# Fitting a helical minibinder to a VapC toxin

A mostly hydrophobic surface poses an awkward problem: a binder must match its shape closely while also accommodating the polar groups scattered through it. Here that surface belongs to a type II toxin-antitoxin system VapC family toxin from Actinomycetes, and the binder is an 85-residue helical protein. The structures and binding outcomes that follow are all computed predictions, and none has been measured.

Target sequence: MEIGKLCGHDIVLDTNVLSHAENSTFEHHDSAKCILEWMRGSSTLWVVDNTGKSKPDPKTSLLFAEYRATLQPMGAPLQLFTMCLLTGRVVFAERPNQANRSRIRKLIPRNNKDQAVLGAALDAEDQVLVSNDLDDFSPNVRDTIRKVLGVNVVHTQECSTE

Starting binder: SRRERRLERFLEEQVAALEAAKDFVPDNPELKKVIKKIIKVVEDLKDSDDDEERGRLMREYERLVRQFERLFDKAGKAQKKEEKQ

The binder's first and third helices lie against the target's helical residues from Phe64 to Thr87 and nearby loops. Each candidate modifies the best design so far and is compared with it.

## A20Y

Binder Ala20, in the first helix, rests against target Pro58 and Phe64. With tyrosine here, the candidate ranks far worse. The ring keeps both partners and reaches target Lys59, but binder Ala21 loses target Leu85, suggesting that the bulk displaces the helix.

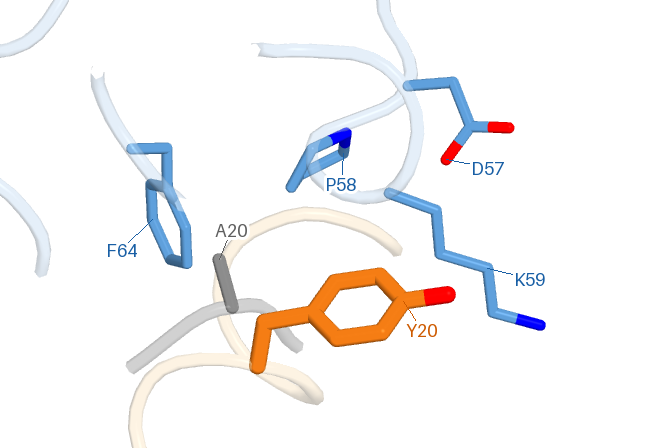
A20Y near target Pro58, Lys59 and Phe64, with the old side chain gray, the new one orange and target residues blue. Throughout, dashed lines are the polar contacts of just the one model drawn; the description keeps to bonds found in a majority of the models.

## E69V

In the third helix, binder Glu69 leans on target Met83. Valine is predicted to impair binding greatly. It still touches Met83, but neighboring binder Phe68 loses target Thr82 and Met83. A β-branched residue may sit poorly in this helix.

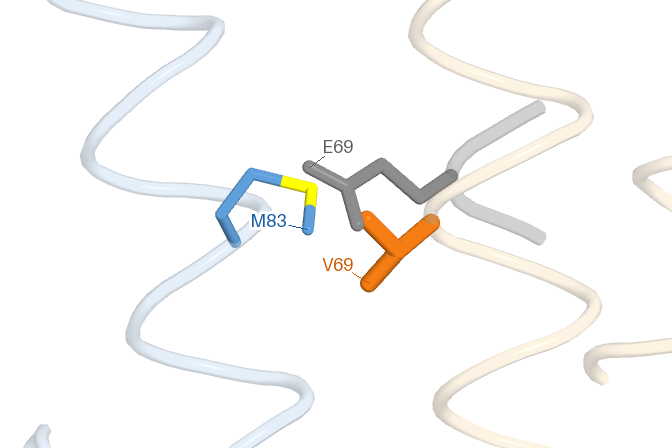
E69V beside target Met83.

## A16K

Binder Ala16 touches target Pro56 and Pro58. Lysine leaves the ranking essentially unchanged and is not kept. It trades that packing for a hydrogen bond to the Pro56 backbone, apparently an even exchange.

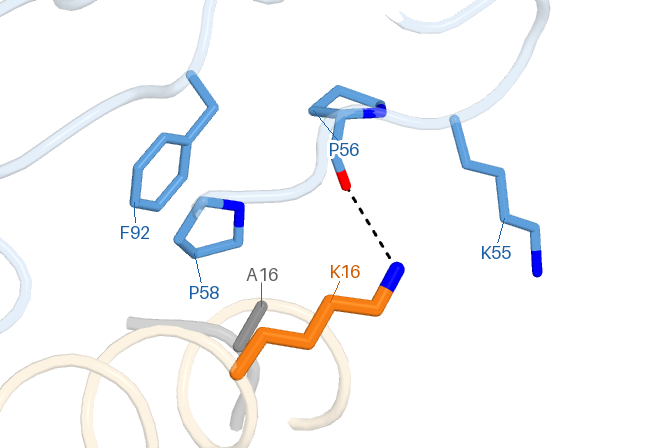
A16K near target Lys55, Pro56 and Pro58.

## Q14N, A16R and Y61R

Binder Gln14 hydrogen-bonds to the backbone of target Leu85 and Leu86, binder Tyr61 to that of Leu86, and Ala16 meets the prolines. This combination ranks much worse. Arg16 bonds to the Pro56 backbone and Arg61 preserves the Leu86 bond, but Asn14 has no stable partner. Its shorter reach is a plausible cause, though not an isolated one.

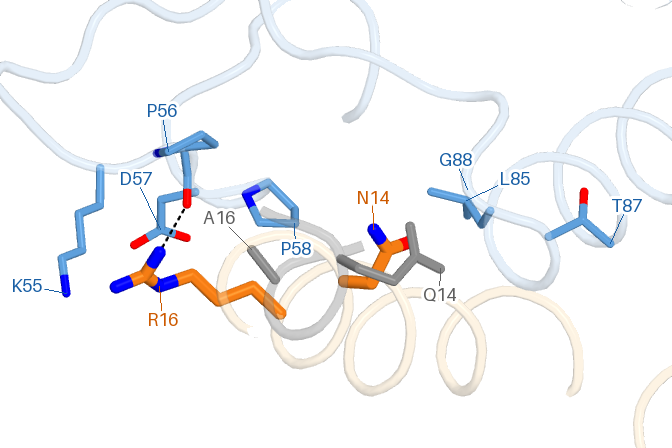
A16R and Q14N near target Pro56, Pro58 and Leu85.

## F24Y, Y61L and F68Y

Binder Phe24 nestles among target Phe64, Arg68, Leu78, Phe81 and Leu85. Binder Phe68 covers target Thr82, Met83 and Leu86, while Tyr61 supplies its backbone bond. Predicted binding falls sharply. Tyr24 bonds to the Phe64 backbone but loses Leu85, and Tyr68 keeps the old partners. Leu61 cannot replace the tyrosine's hydrogen bond, and Gln14 also loses its bond to Leu86, so weaker polar anchoring may contribute.

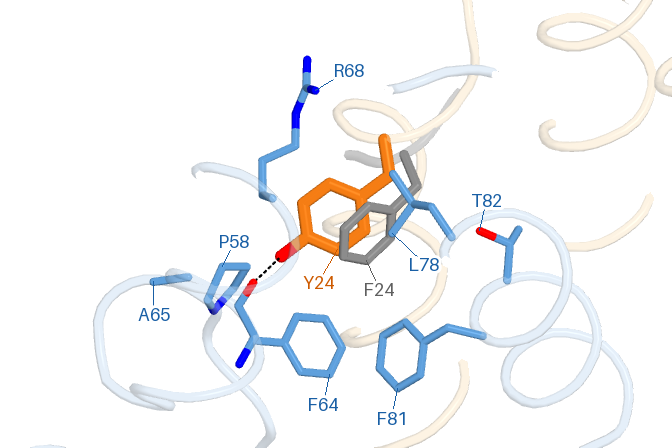
F24Y among target Phe64, Arg68, Leu78 and Phe81.

## R9I, L18Y and A21Q

Binder Arg9 grazes target Glu94, while Leu18 and Ala21 contact target Leu86 and Leu85, respectively. The candidate ranks far worse, and the binder shifts. Ile9 and Tyr18 make only glancing contact. Gln21 hydrogen-bonds to target Arg68 and Thr82, but binder Phe24 loses Phe64, Phe81 and Leu85. The new bonds seem a poor return for the disturbed packing.

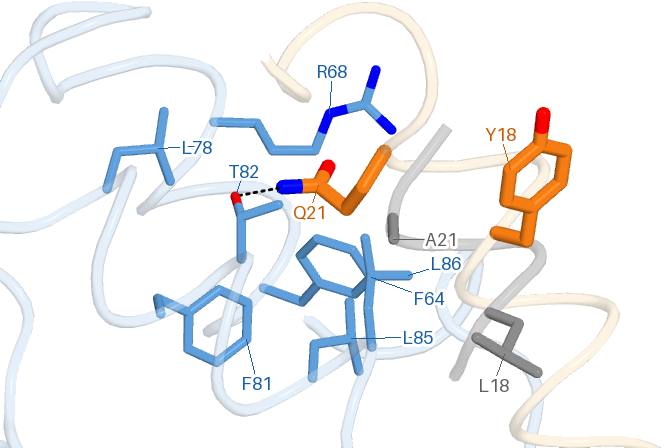
A21Q and L18Y near target Arg68, Thr82, Leu85 and Leu86.

## F24Y, Y61H and F68I

These substitutions change binder Phe24 in its hydrophobic pocket, Tyr61 at the target's Leu86 backbone and Phe68 over target Thr82, Met83 and Leu86. The result ranks worse. Tyr24 exchanges Leu85 for Thr82, His61 makes no lasting contact, and Ile68 touches only Leu86 and Thr87. Any of these changes could be responsible.

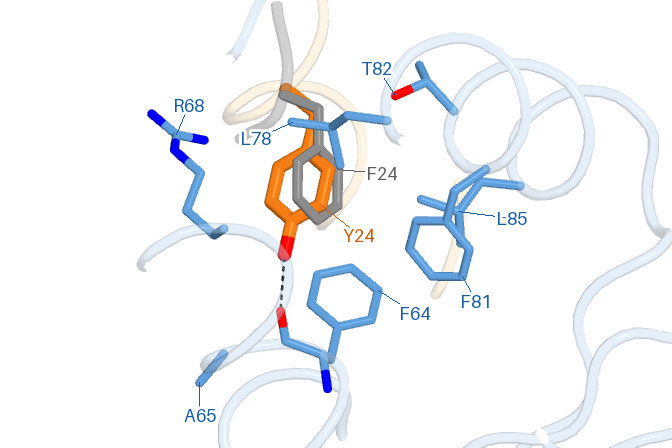
F24Y among target Phe64, Phe81, Thr82 and Leu85.

## Q14T, F24Q and F72N

Binder Phe72 spans target Met74, Gln79, Thr82 and Met83. It is replaced along with the backbone-bonding Gln14 and pocket-filling Phe24. The candidate ranks far worse, with no reliable placement on the target. Turning both aromatics into amides probably removes too much hydrophobic surface.

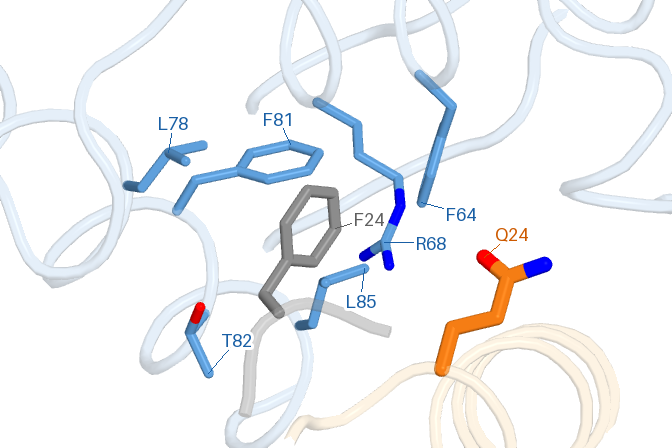
F24Q laid onto the earlier design's pose, near target Phe64, Leu78 and Phe81.

## E13F, Y61T and E69W

Binder Glu13 touches target Pro56, Tyr61 bonds to the Leu86 backbone, and Glu69 meets Met83. Together, the substitutions are predicted to impair binding severely. Phe13 keeps Pro56, but Thr61 disengages. Trp69 spreads over target Gln79, Thr82 and Met83, while binder Phe68 and Phe72 both lose Met83, perhaps crowded out.

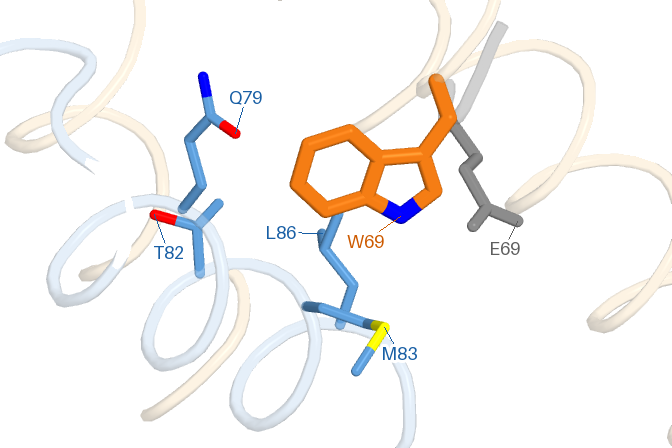
E69W beside target Gln79, Thr82 and Met83.

## D23E, F72W and Q79Y

Binder Asp23 lies against target Arg68, while binder Phe72 and Gln79 share target Met74. The ranking holds about level, so the starting design stays. Glu23 forms a salt bridge with Arg68, Trp72 bonds to the Met74 backbone and reaches Leu78, and Tyr79 only brushes Pro73 and Met74. The contacts do not explain why these additions bring no gain.

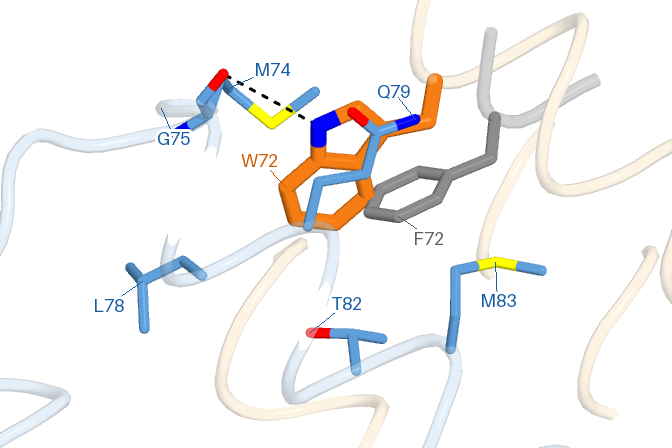
F72W among target Met74, Leu78, Gln79 and Thr82.

## D23E

Now only binder Asp23, next to target Arg68, changes. This candidate ranks better and becomes the best design so far. Glu23 forms the salt bridge and touches target Phe64, and binder Phe24 gains target Thr82. The extra methylene likely brings the carboxylate within comfortable reach of the arginine.

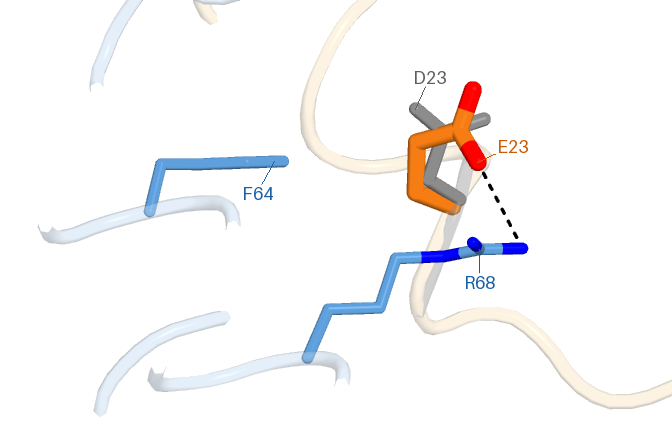
D23E beside target Phe64 and Arg68.

## Q79Y

With Glu23 in place, binder Gln79, which touches target Met74, becomes tyrosine. Predicted binding hardly moves, and glutamine stays. The ring contacts Pro73 and Met74, but binder Phe24 loses target Thr82, possibly offsetting the benefit.

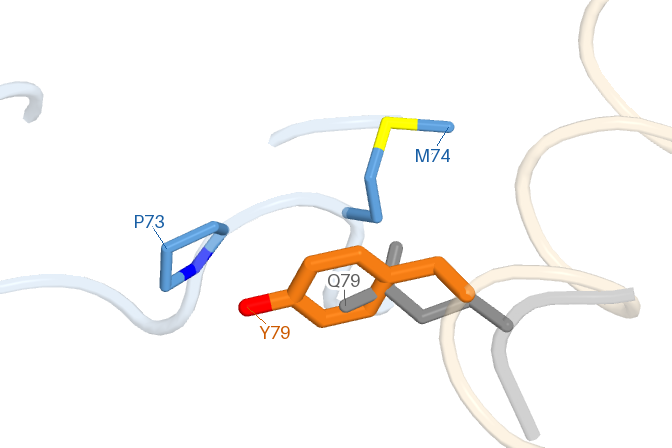
Q79Y beside target Pro73 and Met74.

## Q14V, A17G and F72A

Binder Gln14 bonds to the target backbone, Ala17 touches target Phe92, and Phe72 covers the patch from Met74 to Met83. The candidate ranks much worse. Val14 and Gly17 only skim the target, and Ala72 has just a backbone bond to target Gln79. Lost hydrogen bonds, lost packing and glycine's weak helix propensity could all contribute.

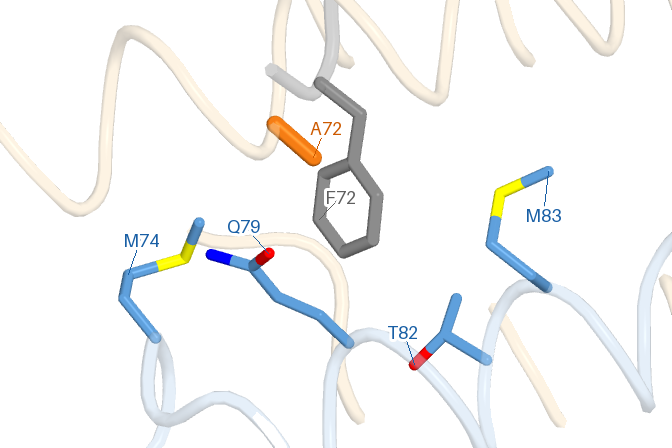
F72A near target Met74, Gln79, Thr82 and Met83.

## F24P

Binder Phe24 now contacts target Phe64, Arg68, Leu78, Phe81, Thr82 and Leu85. Proline ranks far worse and leaves the binder's position uncertain. It probably both vacates the pocket and distorts the end of the helix.

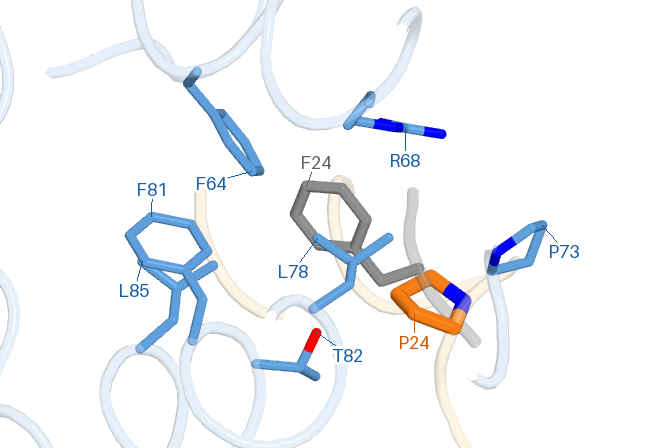
F24P near target Phe64, Leu78, Phe81 and Leu85.

## F24L, E69D and F72W

Binder Phe24 fills that pocket, Glu69 touches target Met83, and Phe72 lies between target Met74 and Met83. The combination is predicted to improve binding, and all three substitutions are carried forward.

Leu24 retains the pocket contacts except Leu85. Asp69 keeps Met83 and hydrogen-bonds to target Gln79, which binder Asp73 now engages too. Trp72 bonds to the backbone of target Met74 and Gly75 and reaches Leu78, while binder Leu31 picks up Met74. Adding polar links while preserving hydrophobic cover may explain the gain, but no substitution can claim it alone.

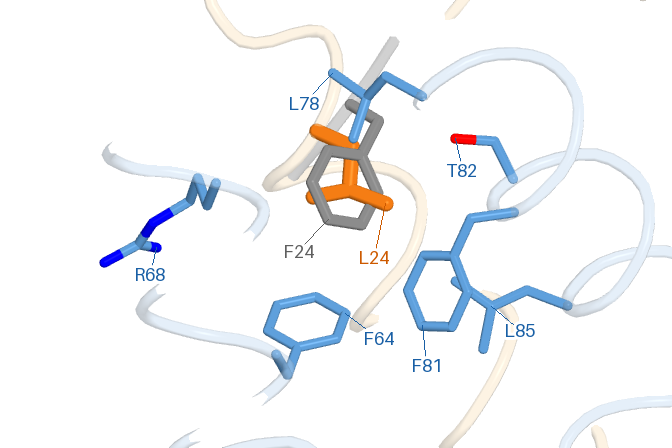
F24L among target Phe64, Leu78, Phe81 and Thr82.

## A16Q

In this design, binder Ala16 touches target Pro58. Glutamine ranks about the same and is not adopted. It keeps Pro58, suggesting room for longer side chains, although the salt bridge from binder Glu23 to target Arg68 disappears.

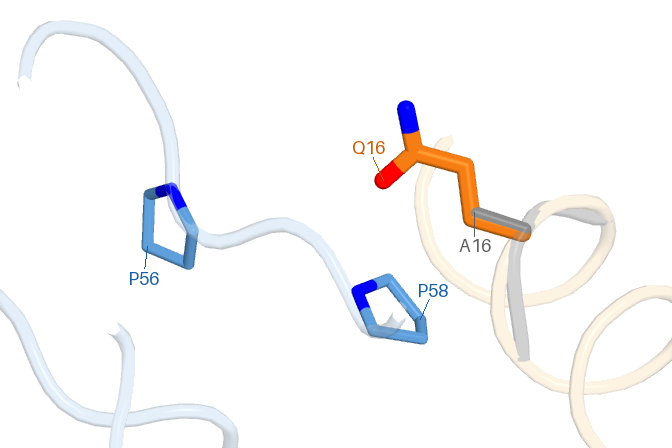
A16Q near target Pro56 and Pro58.

## A21S, L24F and A75I

Binder Ala21 meets target Leu85, Leu24 occupies the pocket, and Ala75 grazes target Met74. This candidate ranks far worse. Ser21 keeps Leu85, Phe24 regains it, and Ile75 presses against Met74. However, binder Trp72 and Gln79 lose their hydrogen bonds to the backbone of target Gly75 and Pro73, respectively. Crowding at that loop is one possibility; phenylalanine served at position 24 earlier, so it cannot simply be blamed.

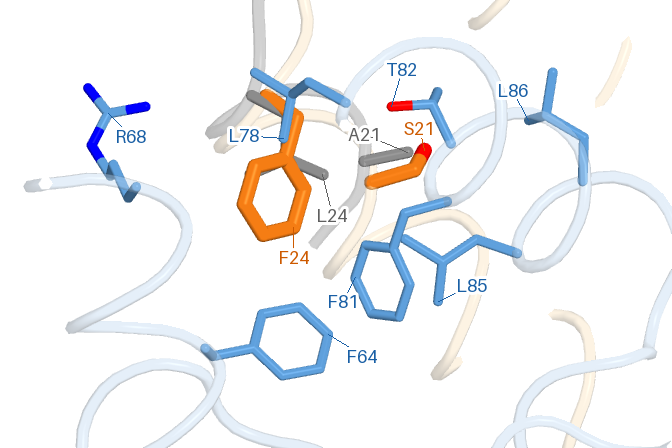
L24F and A21S near target Phe64, Phe81 and Leu85.

## What this target wants

The best design overall carries D23E, F24L, E69D and F72W. It ranks better than the start, with a confidently predicted interface.

Final binder: SRRERRLERFLEEQVAALEAAKELVPDNPELKKVIKKIIKVVEDLKDSDDDEERGRLMREYERLVRQFDRLWDKAGKAQKKEEKQ

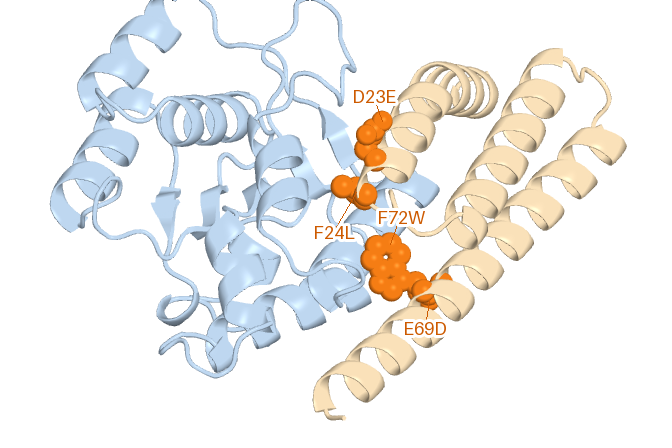
The final complex, with the target pale blue, the binder pale orange and side chains that differ from the start as orange spheres.

The predictions favor a hydrophobic core built from binder positions 24, 68 and 72: leucine or phenylalanine at 24 against target Phe64, Leu78 and Phe81, phenylalanine at 68 over Met83 and Leu86, and a large aromatic at 72 beside Met74. Around that core, they favor glutamate at 23 for target Arg68, an acidic residue at 69, and retaining Gln14 and Tyr61 for backbone hydrogen bonds. Support for the choices at 14, 61, 68 and 72 comes only from combined substitutions.

Binder positions 16 and 79 tolerate the changes tried without predicted gain. Position 20 appears best kept small, as, less certainly, does 21. The clearest things to avoid are tyrosine at 20, proline at 24 and valine at 69, along with stripping the hydrophobic core or adding contacts that displace existing ones.